User: A loop tyrosine, with a proline beside it and arginines nearby, marks this site on D,D-heptose 1,7-bisphosphate phosphatase from Actinomycetes.

Target: MARTSRTDATPSRASRRAQVPAGPVRRPEAVLFDRDGTLCVDLPYNGDPRRVRPTATAAAALARLRSAGVPTAVVSNQSGVGRGLITMDQVEAVNRRLGELLGGLGPVLVCPHLPADGCGCRKPAPGLLVAAAARLGVPPERCAVVGDIGADMAAALAVRARGVLVPTPVTRAEEVAAAPETATDLLAAVELLLTGPAPAAPRQPQPQPWPWPRAVPA

Starting minibinder: MKLEEIDPTPETLRRVARSNPAWYFLLSREMGREEFERLLDRAFSEDPAFAVEFIRRMRAVDRGDGEL

Structure prediction before any mutation:
Amino acid sequence: MARTSRTDATPSRASRRAQVPAGPVRRPEAVLFDRDGTLCVDLPYNGDPRRVRPTATAAAALARLRSAGVPTAVVSNQSGVGRGLITMDQVEAVNRRLGELLGGLGPVLVCPHLPADGCGCRKPAPGLLVAAAARLGVPPERCAVVGDIGADMAAALAVRARGVLVPTPVTRAEEVAAAPETATDLLAAVELLLTGPAPAAPRQPQPQPWPWPRAVPA
Amino acid sequence: MKLEEIDPTPETLRRVARSNPAWYFLLSREMGREEFERLLDRAFSEDPAFAVEFIRRMRAVDRGDGEL
């Protein structure tokens, strides 16, 4: 509704603007997003583009970054490929659909491995972030990483990138407590990144409501 | 567990899922992916708390904190 361009008036955003330091808080040169639980509702091992559901503010968050000239990429663990539950073609079809719904994602990088494979790309290992940053022409330490679990934050830390956790109902309390910064939703996370935070991170936000896809009646 | 022994309803799926942590992989192979996903989506729609519990379990497996 009309609140989108002027959602500006929320008390939390107005309050934080007054507290944002004038100092050297550096805007990221790129933002690397987790997919499942961040840009879209997490449906385990989903290979069907018809089931893709963006999270409530994902489209607004990406639009905000585009308007600011900040490139984005997606970095996603997809162990369903290594488990034989989905194919890379299915992963690509889901990612293409998500991009259609969100107005473009930038490069999408996927780790297909099982946790036990010992690869360098599966988050919390940093390999996907390094590759995504290279695709964008941005040093990893000048990127921000936005995700919904501790693996995203640990991967960000490993490359000295800024990390913002956007919890969901499935995010563990200890992951929220350990996060370097948190935000209530993706748009809030992007606003935090683009305008800089107050000297200390705000109180840990409540998880986003889970937008559950409705089953089609038989 | 055999597919013909399970009435594939959202209620039955939720009951089996709570008693057998391997249910996702077993049912997805036995029912065919599309039919299983329709059933899962109905079960999640009817019981969002089950959906949260299920996703948390799958995330734990992916972290190496659980089996499967």
């Amino acid at each position: 509704m009309a609140r989108t361009s002027r959602t500006d008036a929320t008390p939390s955003r107005a309050s934080r603007r007054a507290q944002v330091p004038a100092g050297p808080v550096r805007r990221p040169e790129a933002v690397l997003f987790d997919r499942d639980g961040t840009l879209c509702v997490d449906l385990p091992y989903n290979g069907d583009p018809r089931r893709v559901r963006p999270t409530a503010t994902a489209a607004a968050a990406l639009a905000r970054l585009r308007s600011a000239g900040v490139p984005t990429a997606v970095v996603s663990n997809q162990s369903g490929v290594g488990r034989g539950l989905i194919t890379m073609d299915q992963v690509e079809a889901v990612n293409r659909r998500l991009g259609e719904l969100l107005g473009g994602l930038g490069p999408v990088l996927v780790c297909p491995h099982l946790p036990a494979d010992g690869c360098g790309c599966r988050k919390p290992a940093p390999g996907l972030l390094v590759a995504a940053a290279a695709r964008l022409g941005v040093p990893p330490e000048r990127c921000a990483v936005v995700g919904d679990i501790g693996a995203d934050m640990a991967a960000a830390l490993a490359v000295r990138a800024r990390g913002v956790l956007v919890p969901t109902p499935v995010t563990r309390a200890e992951e929220v407590a350990a996060a370097p910064e948190t935000a209530t939703d993706l748009l809030a996370a992007v606003e935090l990144l683009l305008t800089g935070p107050a000297p200390a991170a705000p109180r840990q936000p409540q998880p986003q409501p889970w937008p559950w896809p409705r089953a089609v009646p038989a | 567990m055999k597919l013909e022994e399970i009435d594939p309803t959202p209620e039955t799926l939720r009951r089996v899922a709570r008693s057998n942590p391997a249910w996702y992989f077993l049912l997805s192979r036995e029912m065919g992916r599309e039919e299983f996903e329709r059933l899962l989506d109905r079960a999640f729609s009817e019981d969002p708390a089950f959906a949260v519990e299920f996703i948390r379990r799958m995330r734990a497996v992916d972290r190496g904190d659980g089996e499967l």

How do they meet?

Advisor: The binder's fourth helix lies across target Pro44, Tyr45 and Val170, while its third faces target Arg50 and Arg51. All structures and binding outcomes here are predicted by a model, not measured. Each variant makes swaps in the template, the best binder so far.

User: What does D62G do?

Advisor: It is expected to hurt. Binder Asp62, on helix four, hydrogen-bonds to target Tyr45 and Ser79 and pairs with Arg83. Glycine removes the carboxylate and can loosen a helix, which may be why no reliable complex emerges.

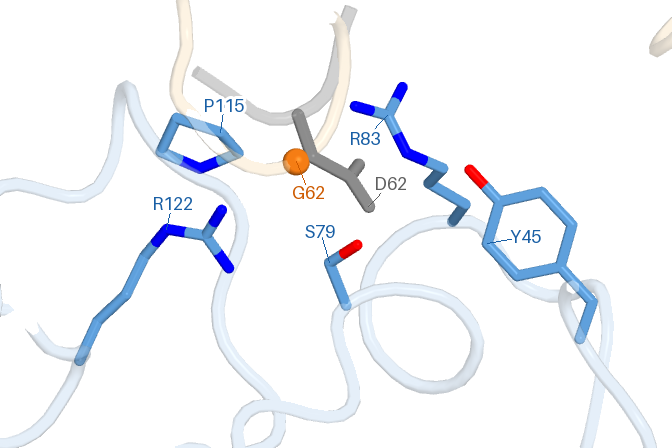
D62G beside target Tyr45, Ser79, Arg83 and Arg122, with the old side chain gray, the new orange and the target blue. Throughout, dashed lines are the polar contacts of just the one model drawn; a bond that most other predictions lack is treated as absent in the text.

User: And S28F/A51E?

Advisor: The pair is predicted to diminish binding. Binder Ser28 has no stable contact, but Ala51 rests on target Trp212, where a charge may be unwelcome. The variant's placement is uncertain, and either swap could be responsible.

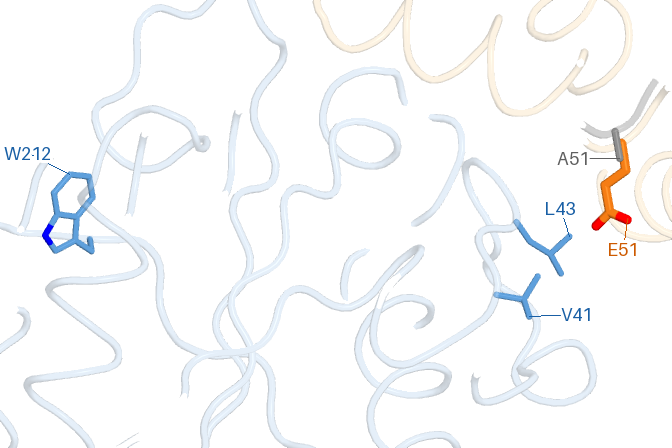
A51E near target Val41, Leu43 and Trp212.

User: What about L40Y/A51I/V52I/R56V?

Advisor: This is predicted to be harmful. Binder Val52 sits against target Pro169 and Val170, and binder Arg56 hydrogen-bonds to that proline's backbone. Valine's side chain cannot make this bond, and three beta-branched replacements may suit helix four poorly, though there is no dependable pose to check.

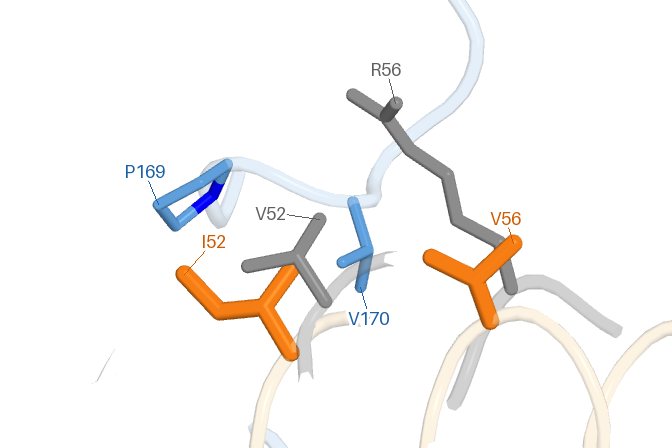
V52I/R56V beside target Pro169 and Val170.

User: E37I/D41G/F44L/F54Y?

Advisor: These are expected to hurt. Binder Glu37 and Asp41 form salt bridges from helix three to target Arg51, while the phenylalanines cover target Trp212 and Pro44. Losing both acids is a plausible cause, but the new arrangement is unresolved.

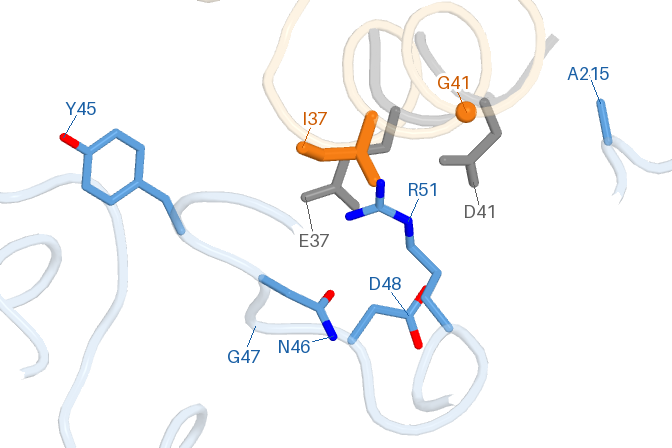
E37I/D41G laid onto the earlier pose, near target Asp48 and Arg51.

User: How does V52Y fare?

Advisor: It is predicted to boost binding greatly. Tyrosine keeps valine's contacts with target Pro169 and Val170, reaches Trp210 and Trp212, and hydrogen-bonds to the Trp210 backbone. Binder Ser45 and Pro48 also gain contacts with the target's tail. The longer reach probably explains the gain, and this becomes the template.

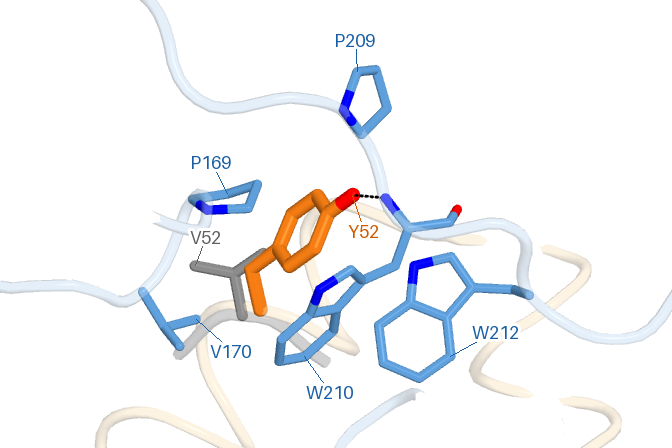
V52Y among target Pro169, Val170, Trp210 and Trp212.

User: And F44L/Y52I/R63Y/L68F?

Advisor: The set is predicted to be harmful. Binder Ile52 loses both target tryptophans, and Leu44 loses target Leu43. Binder Tyr63 gains a hydrogen bond to target Glu175, and binder Phe68 settles against target Tyr45, Arg83 and Leu85, but these additions apparently cannot compensate.

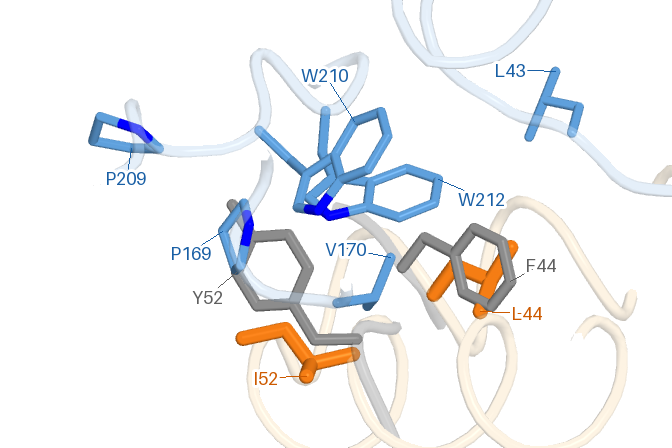
Y52I/F44L near target Leu43, Val170, Trp210 and Trp212.

User: What about F44R alone?

Advisor: It is expected to hurt badly. Binder Phe44, on helix three, lies against target Leu43 and Trp212. Arginine gives up that nonpolar packing and brings a positive charge near target Arg51, so repulsion probably adds to the loss.

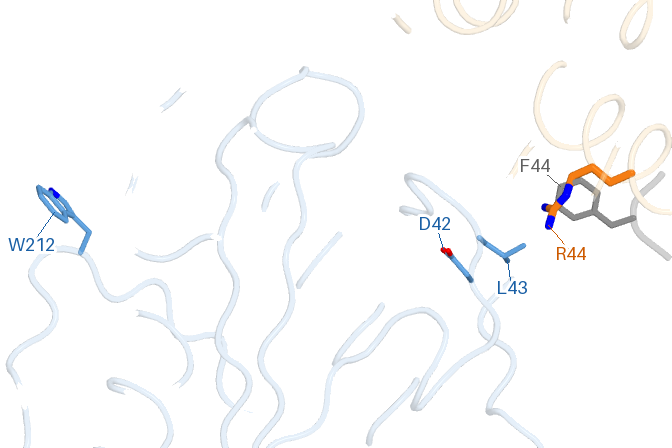
F44R near target Asp42, Leu43 and Trp212.

User: S28M/E34R/A51Y/D62E?

Advisor: Together they are predicted to be helpful, and all enter the template. Binder position 34 trades a salt bridge with target Arg50 for one with Asp48, although Arg50 stays close. Binder Tyr51 hydrogen-bonds to the target's Asp42 backbone, replacing alanine's contact with Trp212. The longer binder Glu62 retains target Ser79, Arg83 and Arg122 and adds a hydrogen bond to Tyr45. Binder Met28 makes no lasting contact. No single swap can take the credit.

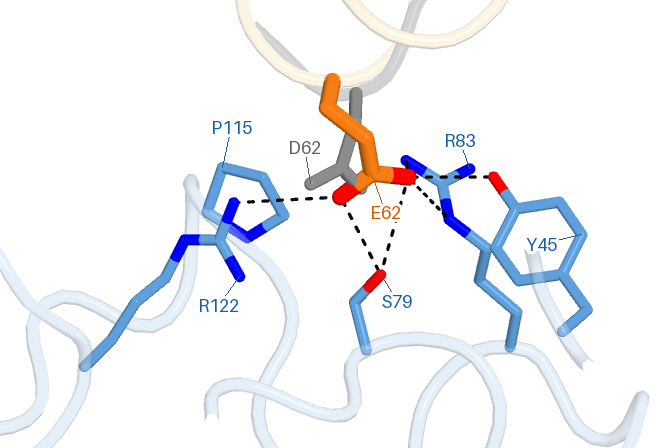
D62E among target Tyr45, Ser79, Arg83 and Arg122.

User: What happens with R34D/Y51A/Y52R/M58L?

Advisor: It is predicted to diminish binding sharply, leaving no trustworthy pose. The swaps remove the side chains bonded to target Asp48 and Asp42, and alter those resting on target Pro169, Val170, Pro44 and Tyr45. Their effects cannot be separated.

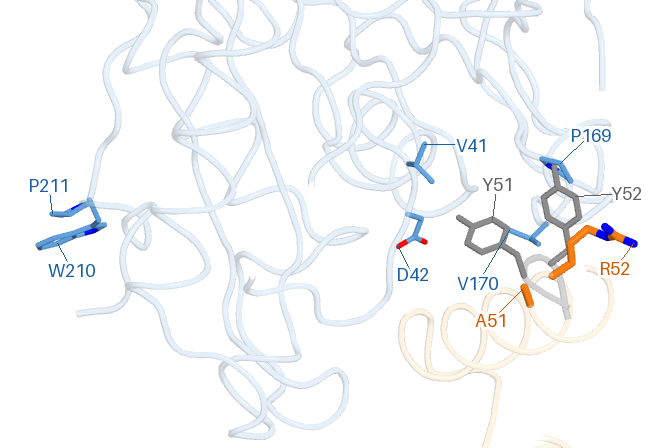
Y52R/Y51A near target Asp42, Pro169, Val170 and Pro211.

User: And F25L/R34I/S45H/L68T?

Advisor: This is predicted to be very harmful. Binder Leu25 still meets target Leu85, but the other swaps forfeit the salt bridge to target Asp48, a glancing contact with Trp212 and packing against Tyr45. These losses may add up.

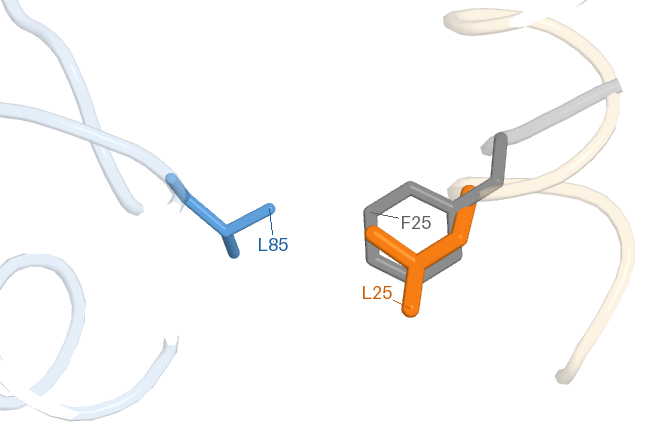
F25L beside target Leu85.

User: What does F44R do on this template?

Advisor: Again it is expected to hurt severely. The ring against target Leu43 and Trp212 is gone, and this time the binder cannot be placed reliably. That patch seems to need a nonpolar partner.

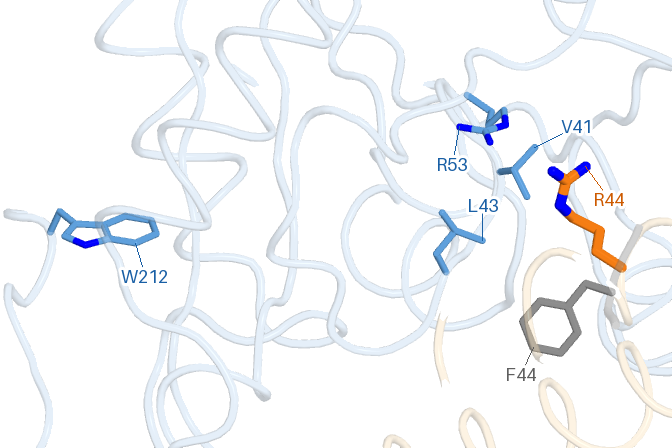
F44R near target Val41, Leu43, Arg53 and Trp212.

User: I6L?

Advisor: It is predicted to be harmless, with no real gain. Neither side chain at this binder loop position consistently touches the target, and the template keeps Ile6.

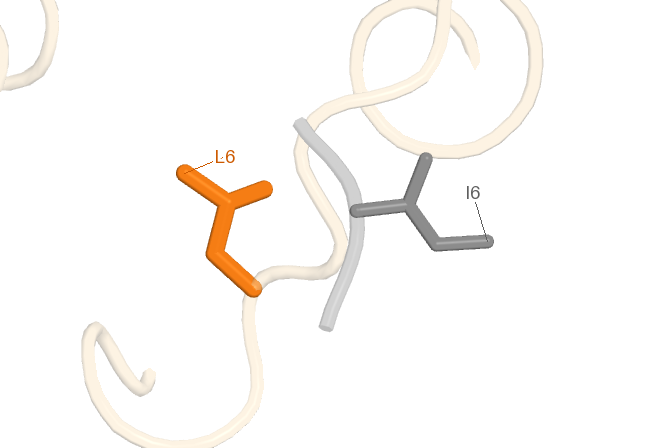
I6L, with the old binder laid onto the new pose and no target residue close enough to draw.

User: How about Y52R/D65E?

Advisor: The pair is expected to help, and joins the template. Binder Arg52 keeps target Val170 but loses Pro169 and Pro211, while binder loop position 65 has no stable partner before or after. The contacts do not explain the gain. Evidently, though, Arg52 can be accommodated, despite its earlier appearance in an unfavorable combination.

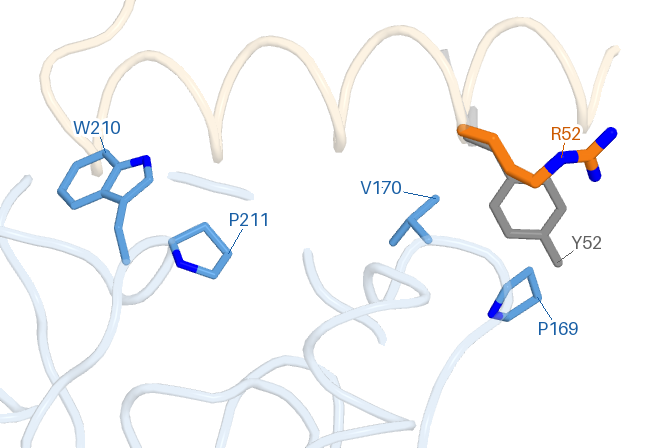
Y52R near target Pro169, Val170, Trp210 and Pro211.

User: R52D/M58L/G64D/E65Y?

Advisor: These are predicted to diminish binding greatly. Binder Asp52 still touches target Val170, Leu58 meets target Pro44 and Tyr45, and the two loop swaps find no partner. However, binder Glu62 loses target Ser79 and Arg83, and binder Ile55 loses target Asp42, suggesting that helix four sits less well.

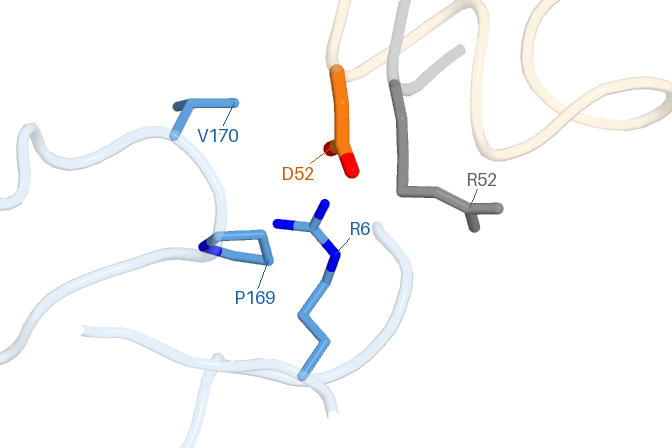
R52D near target Arg6, Pro169 and Val170.

User: And R33P/I55F/V61I/E62L?

Advisor: This is expected to hurt a great deal. Leucine cannot reproduce binder Glu62's polar network. Proline removes binder Arg33's hydrogen bonds to the backbones of target Tyr45 and Leu85, and phenylalanine may crowd the space between target Pro44 and Val170. Without a credible pose, these remain inferences.

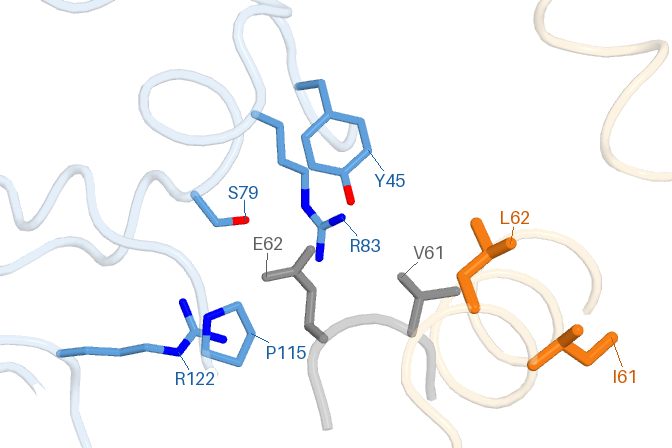
E62L/V61I laid onto the earlier pose, near target Tyr45, Ser79, Arg83 and Arg122.

User: Which design is best overall?

Advisor: The one carrying S28M/E34R/A51Y/V52R/D62E/D65E, which is predicted to bind far better than the start, with a confidently modelled interface.

Its sequence: MKLEEIDPTPETLRRVARSNPAWYFLLMREMGRREFERLLDRAFSEDPAFYREFIRRMRAVERGEGEL

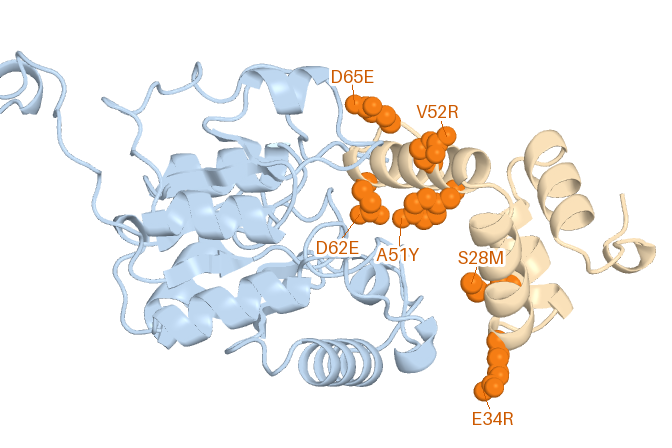
The final complex, with the target pale blue, the binder pale orange and side chains that differ from the start as orange spheres.

User: What does this target want from a binder?

Advisor: The predictions favor an acid at binder position 62, facing target Tyr45, Ser79, Arg83 and Arg122, and phenylalanine at 44, against target Leu43. At binder position 52, they favor a long side chain over target Val170: tyrosine, or arginine when accompanied by Glu65. Single swaps support the importance of all three positions.

Evidence elsewhere comes from combined swaps or contacts alone. It favors binder acids at 37 and 41 for target Arg51, backbone hydrogen bonds from binder Arg33 and Tyr51, nonpolar residues at binder 54, 55 and 58 around target Pro44, and binder Arg59 for target Asp42 and Asp148. Both variants replacing binder Arg34 fare much worse, although its salt bridge is absent from the final model.

The predictions argue against arginine at binder position 44, removing the acid at 62 and, less certainly, shortening 52 or trading established contacts for new ones at the edge.